The starting design is an antibody Fv set against a DUF1292 domain-containing protein from Bacillales.

Target: MKKRIKVTIADFTHLTENLNNPEELALYEAANGNTYDAEIEHDGYAIVDVTDEDYIELAPGEYQLMIEEWTNAGQIGERTLQTMSDPADDKALLYRTVDKEGTEIQAPQSLPKQVVELVANTWFGKKAKKIEE

Starting design: VH: DVQLQESGPSLVKPSQTLSLTCSVTGDSVRFKSLSWIRKFPGNRLEYMGYVNLKGETSYNPSLKSRISITRDTSKNQYYLDLNSVTTEDTATYYCANQRLDYWGQGTLVTVSA VL: DIVLTQSPATLSVTPGNSVSLSCRASQSVGNVLHWYQQKSHESPRLLIKYASTLESGIPSRFSGSGSGTDFTLSINSVETEDFGMYFCQQSSSENKTFGGGTKLEIK

This is the structural model for those sequences.
């Protein structure tokens, strides 16, 4: 089964040393920062089709699995702050608030992770859980 | 276009090491991980293993004691060594990319005294 | 290992007729099952990936279906260039495996 991932290559050294073709390296550079459906191999490599003919191989640490469902990030009273990975920005979360029945009170927004933590602390006080990485 | 081509001896004696080379040529896509597959007489296909971009390997457990897959990045070549062969290792040997959507032409290796 | 059992072993067909080839897995492979064609003196050619996705450049008369343990490759209106061997292949486990093949031959 394919999983949703974001390409997060921080160090291209092994690619520049092992790829003899600038076009192959360019596939990695173009994919970096974007999201894809990937096969995750048993050794942790992610295999991503970037075109009909080309794919890239991402080592562990060169991609992040996208959280595809809402996660509780804070609660005060009957209101819950929920977050989800933002596929457009690896430094941001989608966040929303829901009532006790799980109905959206506030529509999803994309905010920096630090801002989401501040919102949780300000709006939910000491009852809010700290945002985990 | 990318081309994969297997090369090596067509006849190997029992107890010797079967050694094959896969050469990757072309001007667009290079294969970072490369797999070896063989086809026995009677049309049975067997996945043998791969070497990944960093040179790490994964092998079919039935071959793990006898197989070595390596690469030379400067030559864009990949190698299969299969030790202590018997007549049961007679097969057509293929190299292919990780996704198994590009295959070489195959080379028949006969193991016979 | 996941055993893939293909049936029938040989299928004789007159061009223009439609056929279906079966592949059964000994345990669930989800949708990570692929179909290959191999003609005489050629290398295997990927036809269908992930049970049902047609590979680029493959004629639309080929289709795949199934999930879990039971899979089918269908060829609508067989053409003379379709004769040869057909293999299913799973990549859901560390040790990738192939089915025993179905030979499609002219009746």
């Amino acid at each position: 089964m394919k999983k949703r991932i974001k390409v997060t290559i921080a160090d291209f050294t092994h690619l520049t040393e092992n790829l003899n073709n600038p076009e192959e390296l360019a596939l990695y550079e173009a994919a970096n920062g974007n999201t894809y459906d990937a096969e995750i191999e048993h050794d942790g490599y992610a295999i991503v089709d970037v075109t009909d003919e080309d794919y890239i191989e991402l080592a562990p640490g060169e991609y992040q699995l996208m959280i595809e469902e809402w996660t509780n990030a804070g609660q005060i009273g009957e209101r819950t702050l929920q977050t989800m990975s933002d596929p457009a920005d690896d430094k941001a979360l989608l966040y929303r608030t829901v009532d006790k029945e799980g109905t959206e009170i506030q529509a999803p927004q994309s905010l920096p992770k630090q801002v989401v933590e501040l919102v949780a602390n300000t709006w939910f006080g000491k009852k809010a859980k700290k945002i985990e990485e | 276009d990318v081309q994969l081509q297997e090369s090596g001896p067509s006849l190997v004696k029992p107890s010797q090491t079967l050694s094959l080379t896969c050469s990757v040529t072309g001007d667009s896509v290079r294969f970072k991980s490369l797999s070896w597959i063989r086809k026995f007489p009677g049309n049975r296909l067997e996945y043998m293993g791969y070497v990944n971009l960093k040179g790490e390997t994964s092998y079919n457990p039935s071959l793990k004691s006898r197989i070595s897959i390596t690469r030379d990045t400067s030559k864009n070549q990949y190698y299969l060594d299969l030790n202590s062969v018997t007549t049961e290792d007679t097969a057509t040997y293929y190299c292919a990319n990780q996704r198994l959507d590009y295959w070489g032409q195959g080379t028949l290796v006969t193991v016979s005294a | 290992d996941i055993v893939l059992t293909q049936s029938p072993a040989t299928l004789s067909v007159t061009p223009g007729n439609s056929v279906s080839l079966s592949c059964r897995a000994s345990q669930s492979v989800g949708n990570v099952l692929h179909w290959y064609q191999q003609k005489s003196h050629e290398s295997p050619r990927l036809l269908i990936k992930y049970a049902s996705t047609l590979e680029s450049g493959i004629p639309s008369r080929f289709s795949g279906s199934g999930s879990g343990t039971d899979f089918t490759l269908s060829i609508n209106s067989v053409e003379t260039e379709d004769f040869g061997m057909y293999f299913c292949q799973q990549s859901s486990s560390e040790n990738k495996t192939f089915g025993g093949g179905t030979k499609l031959e002219i009746k």

Numbering is sequential along each chain. Binder residues are marked VH or VL, and the rest are the target's. VH R30, K32, K54 and T73 lie against the target's helices and the loop between them. VH S33, Q98 and R99 and VL Y50 meet its acidic strands, while VH Y50 and VL E94 reach the loop holding H42 and D43.

Every structure and binding outcome here comes from computation, not measurement. Each round edits the template, the best design so far.

Q: VH S33 hydrogen-bonds to E57, and VH Y50 to D43. Is VH S33R + Y50T likely to hurt binding?

A: Yes, it likely does. No reliable pose emerges. Arginine may crowd a site suited to serine, or threonine may fall short of D43.

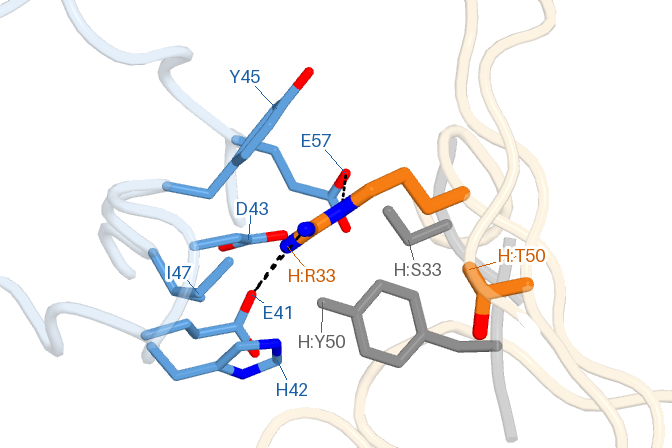
VH S33R + Y50T near target D43 and E57, with old side chains gray, new ones orange and target residues blue. In every panel, a dashed line is a polar contact in that particular model; the text follows the consensus of the predictions, so the two can differ.

Q: VH N97 grazes Y55, VL Y50 hydrogen-bonds to E39, and VL S92 has no steady contact. Can VH N97L + VL Y50R + VL S92H out-bind the template?

A: Yes, by a large predicted margin, and it becomes the template. VL R50 forms a salt bridge with E39 despite the like-charged K2 nearby, VL H92 makes a backbone hydrogen bond to H42, and VH L97 still only grazes Y55. VH gains hydrogen bonds to N18, N21 and E24, though VH Q98 leaves I47. Charge pairing plausibly helps, but no edit is isolated.

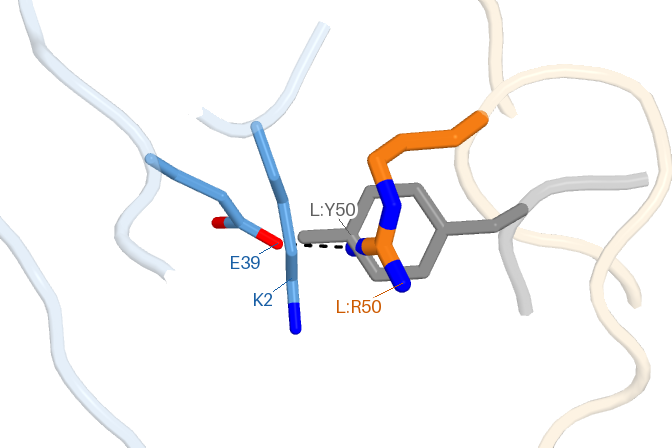
VL Y50R beside target K2 and E39.

Q: VH R30 pairs with E23 and D54. VH L53 rests on E57 and makes a backbone hydrogen bond to N18. Does VH R30P + L53N weaken or strengthen predicted binding?

A: It weakens it greatly. VH N53 hydrogen-bonds to Y45 and the E57 backbone, but VH P30 forms no salt bridges, the pose shifts, and bonds to N18 and N20 disappear. The new bonds apparently cannot repay those losses.

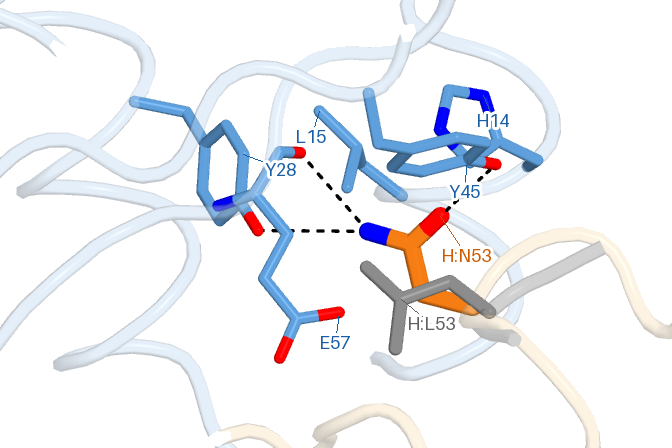
VH L53N among target H14, L15, Y28, Y45 and E57.

Q: VH S28 hydrogen-bonds to N21, and VL R50 pairs with E39. Does VH S28D + VL R50S leave predicted binding better or worse?

A: Worse. VH D28 only brushes N21, and VL S50 bonds to K2 instead of E39. VL K49 gains a salt bridge to D49, but bonds to N20 and H42 go. Shedding positive charge and adding negative probably suits this acidic target poorly.

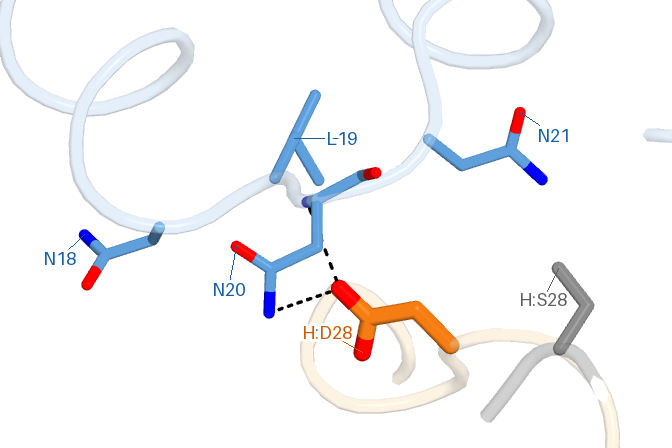
VH S28D near target N18 to N21, with the old binder laid onto the new pose.

Q: VH Y50 hydrogen-bonds to D43, and VH E56 skims Y45. Should VH Y50R + E56S be expected to hurt?

A: Yes, predicted binding falls. VH R50 forms salt bridges with E41 and D43, VH S56 still skims Y45, and packing grows elsewhere, though VH R71 loses its bond to N18. These mostly favorable contacts do not explain the result.

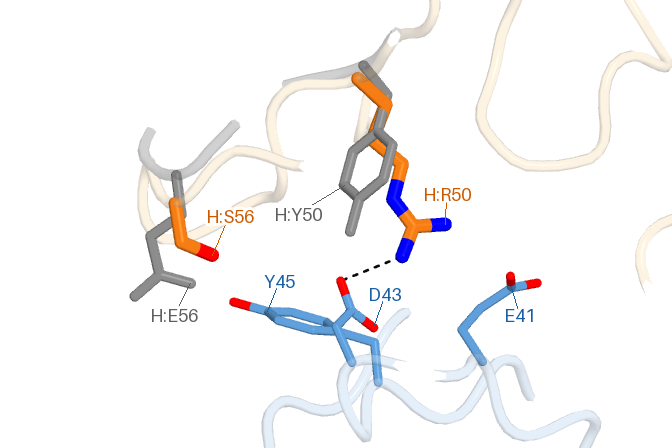
VH Y50R + E56S with target E41, D43 and Y45.

Q: VH S28 bonds to N21, VH L53 contacts N18 and E57, and VL S91 brushes H42. Can VH S28T + VH L53G + VL S91F beat the template?

A: No, it is predicted to fall far short, with no dependable pose. Glycine removes leucine's packing surface, though either of the other edits could also be responsible.

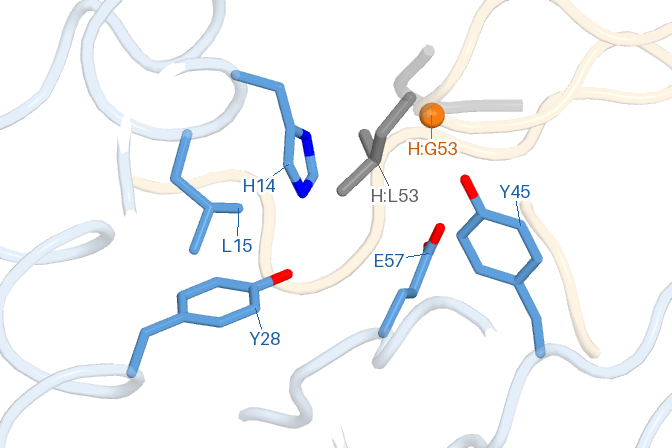
VH L53G near target L15, Y28 and E57, with the variant laid onto the template's pose.

Q: VH L97 grazes Y55, and VL R50 pairs with E39. Does VH L97I + VL R50K weaken or strengthen modeled binding?

A: It weakens it sharply. VH I97 packs against Y55, while VL K50 touches E39 without a salt bridge. Arginine's longer reach and forked tip may matter here beyond charge alone.

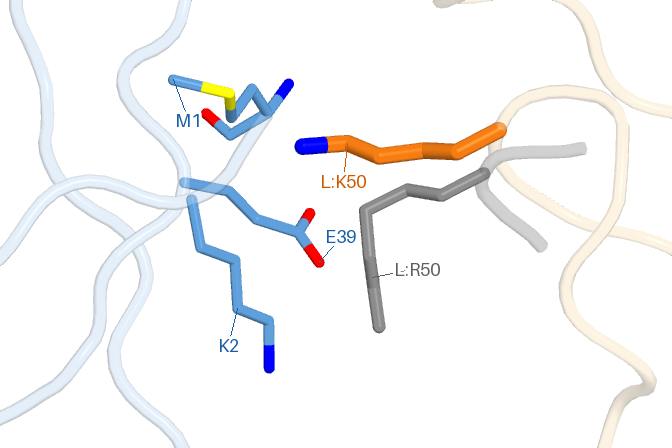
VL R50K with target M1, K2 and E39.

Q: VH L53 contacts N18 and E57. VH R99 lies across I47 and Y55 and pairs with D49. Is predicted binding better or worse with VH L53I + R99N?

A: Far worse, and the pose is uncertain. Asparagine lacks arginine's charge and long packing stem, and isoleucine's early branch may fit poorly.

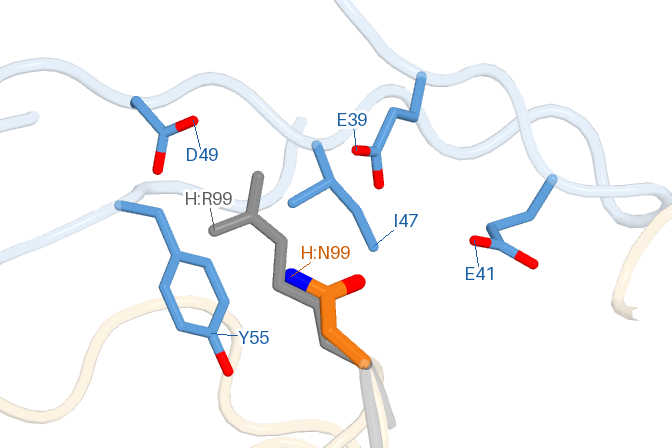
VH R99N near target I47, D49 and Y55, with the variant laid onto the template's pose.

Q: VH K32 pairs with E24 and D54, packs against Y55 and bonds to its backbone. VL E94 rests on H42. Is VH K32R + VL E94P likely to harm the interaction?

A: Yes, it likely is. Both new residues keep the old contacts, so the cause is unclear.

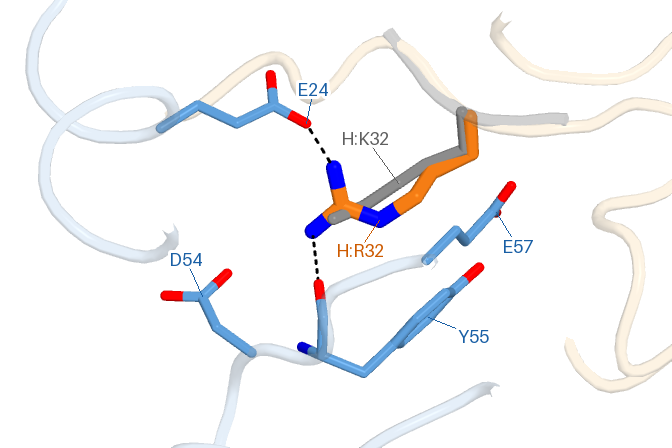
VH K32R with target E24, D54, Y55 and E57.

Q: VH L53 links N18 on a helix with E57 on a strand. Can VH L53P alone out-bind the template?

A: No, predicted binding drops steeply and no trustworthy pose remains. Proline restricts the backbone and lacks an amide hydrogen, so it may disrupt the N18 bond as well as the packing.

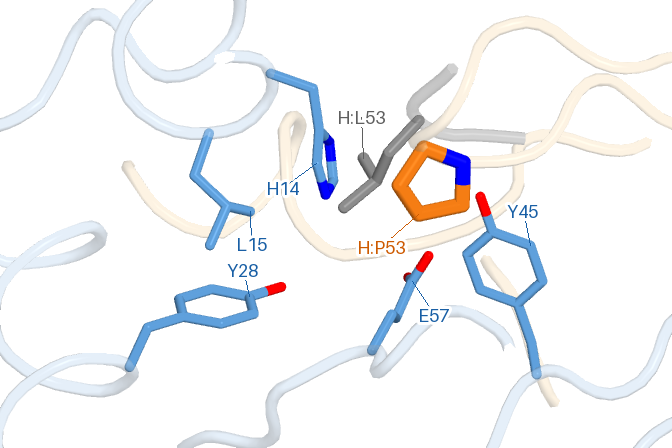
VH L53P near target L15, Y28 and E57, with the variant laid onto the template's pose.

Q: VH L53 sits against E57, and VH L97 lightly touches Y55. Does VH L53N + L97F weaken or strengthen predicted binding?

A: It weakens it greatly, leaving the pose unresolved. Both designs with VH N53 fare badly, suggesting that a small polar group cannot replace leucine, though neither tests it alone.

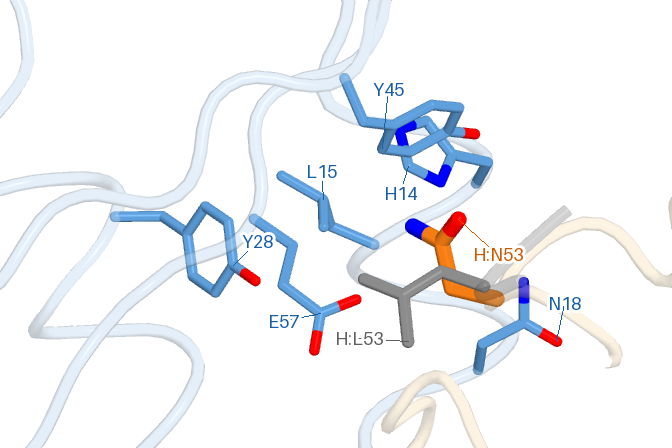
VH L53N near target N18, Y45 and E57, with the variant laid onto the template's pose.

Q: VH Q98 makes only slight contact with E41. Does VH Q98V leave predicted binding better or worse?

A: Better, and the edit joins the template. VH V98 lightly touches I47, Y55 and E57. A compact nonpolar group may suit this partly hydrophobic patch, although such faint contacts explain little.

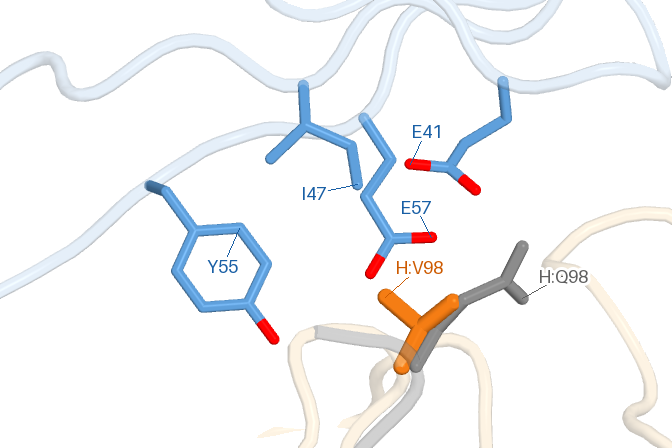
VH Q98V with target E41, I47, Y55 and E57.

Q: VH L53 contacts N18 and E57, and VH K54 leans on H14. Is VH L53H + K54F likely to hurt?

A: Yes, the predicted loss is large, with no credible pose. Adjacent rings may be too bulky where helix meets strand.

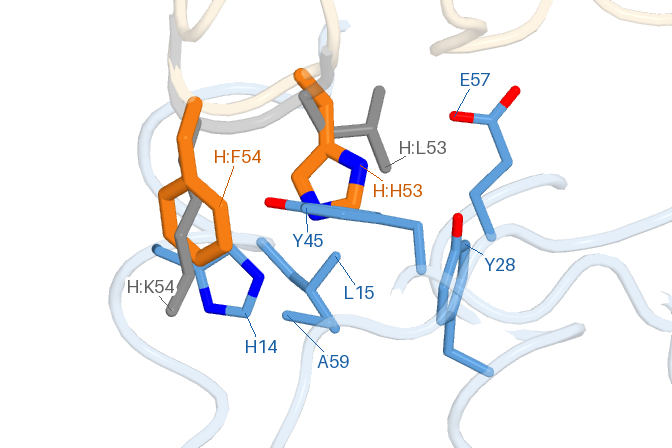
VH L53H + K54F near target H14, Y28, E57 and A59.

Q: VH Y50 bonds to and packs against D43, VH V98 skims I47, Y55 and E57, and VL S93 brushes H42. Can VH Y50W + VH V98L + VL S93D outdo the template?

A: No, it is predicted to trail far behind. VH W50 keeps the packing but not the hydrogen bond, VH L98 skims only I47, and VL D93 has no steady contact. Contacts with N18, H42 and E57 are lost elsewhere, perhaps because the larger side chains disturb the fit.

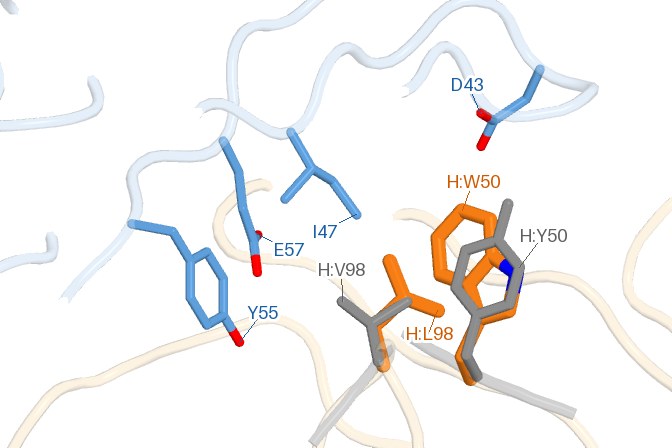
VH Y50W + V98L with target D43, I47, Y55 and E57.

Q: VH L53 still contacts N18 and E57. With VH V98 now present, does VH L53P weaken or strengthen predicted binding?

A: It again weakens it greatly, without a reliable pose. Proline's backbone constraint presumably remains the problem.

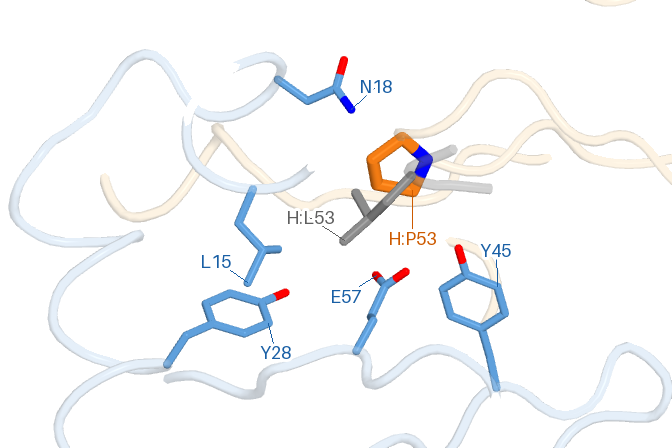
VH L53P near target N18, Y45 and E57, with the variant laid onto the template's pose.

Q: VH Y50 bonds to D43, and VL V32 grazes M1. Is predicted binding better or worse with VH Y50K + VL V32Q?

A: Better, and both edits carry forward. VH K50 forms salt bridges with E41 and D43, VH V98 now packs against E41 and I47, and VL Q32 still grazes M1. Arginine made the same bridges in a design that lost ground, so lysine's slimmer shape or the accompanying edits may make the difference.

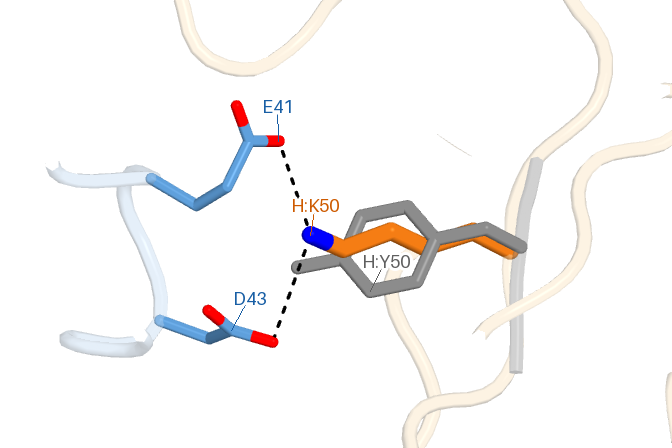
VH Y50K with target E41 and D43.

Q: VH K32 engages E24, D54 and Y55. Is VH K32Y likely to hurt binding?

A: Yes, the predicted damage is large. The binder takes a different pose, with VH Y32 against N21. Losing the charge that links helix and strand probably unseats it.

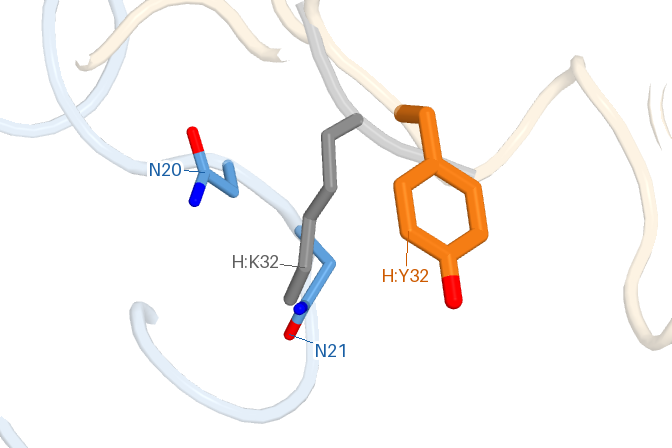
VH K32Y near target N20 and N21, with the old binder laid onto the new pose.

The best design overall is the start plus VH Y50K + N97L + Q98V and VL V32Q + Y50R + S92H. It has a confidently modeled interface and is predicted to bind far better than the start.

Final design: VH: DVQLQESGPSLVKPSQTLSLTCSVTGDSVRFKSLSWIRKFPGNRLEYMGKVNLKGETSYNPSLKSRISITRDTSKNQYYLDLNSVTTEDTATYYCALVRLDYWGQGTLVTVSA VL: DIVLTQSPATLSVTPGNSVSLSCRASQSVGNQLHWYQQKSHESPRLLIKRASTLESGIPSRFSGSGSGTDFTLSINSVETEDFGMYFCQQSHSENKTFGGGTKLEIK

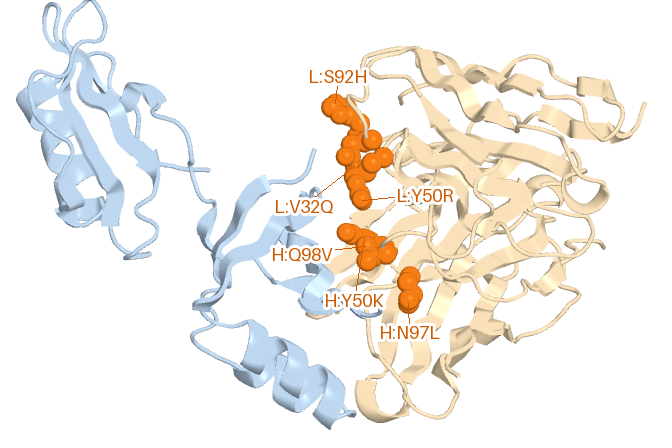
The whole final complex, target pale blue and binder pale orange, with side chains that differ from the start as orange spheres.

The predictions favor positive side chains placed against this target's acidic groups: lysine at VH 32 for E24 and D54, lysine at VH 50 for E41 and D43, and arginine at VH 30 for D54, at VH 99 for E39 and D49, and at VL 50 for E39. They also favor leucine at VH 53, compact valine at VH 98 by I47, and serines at VH 28 and 33 to bond with N21 and E57.

The clearest things to avoid are proline at VH 53 and tyrosine at VH 32. Every other replacement tried for VH L53, and each swap between lysine and arginine, also accompanied weaker predicted binding, though always alongside other edits.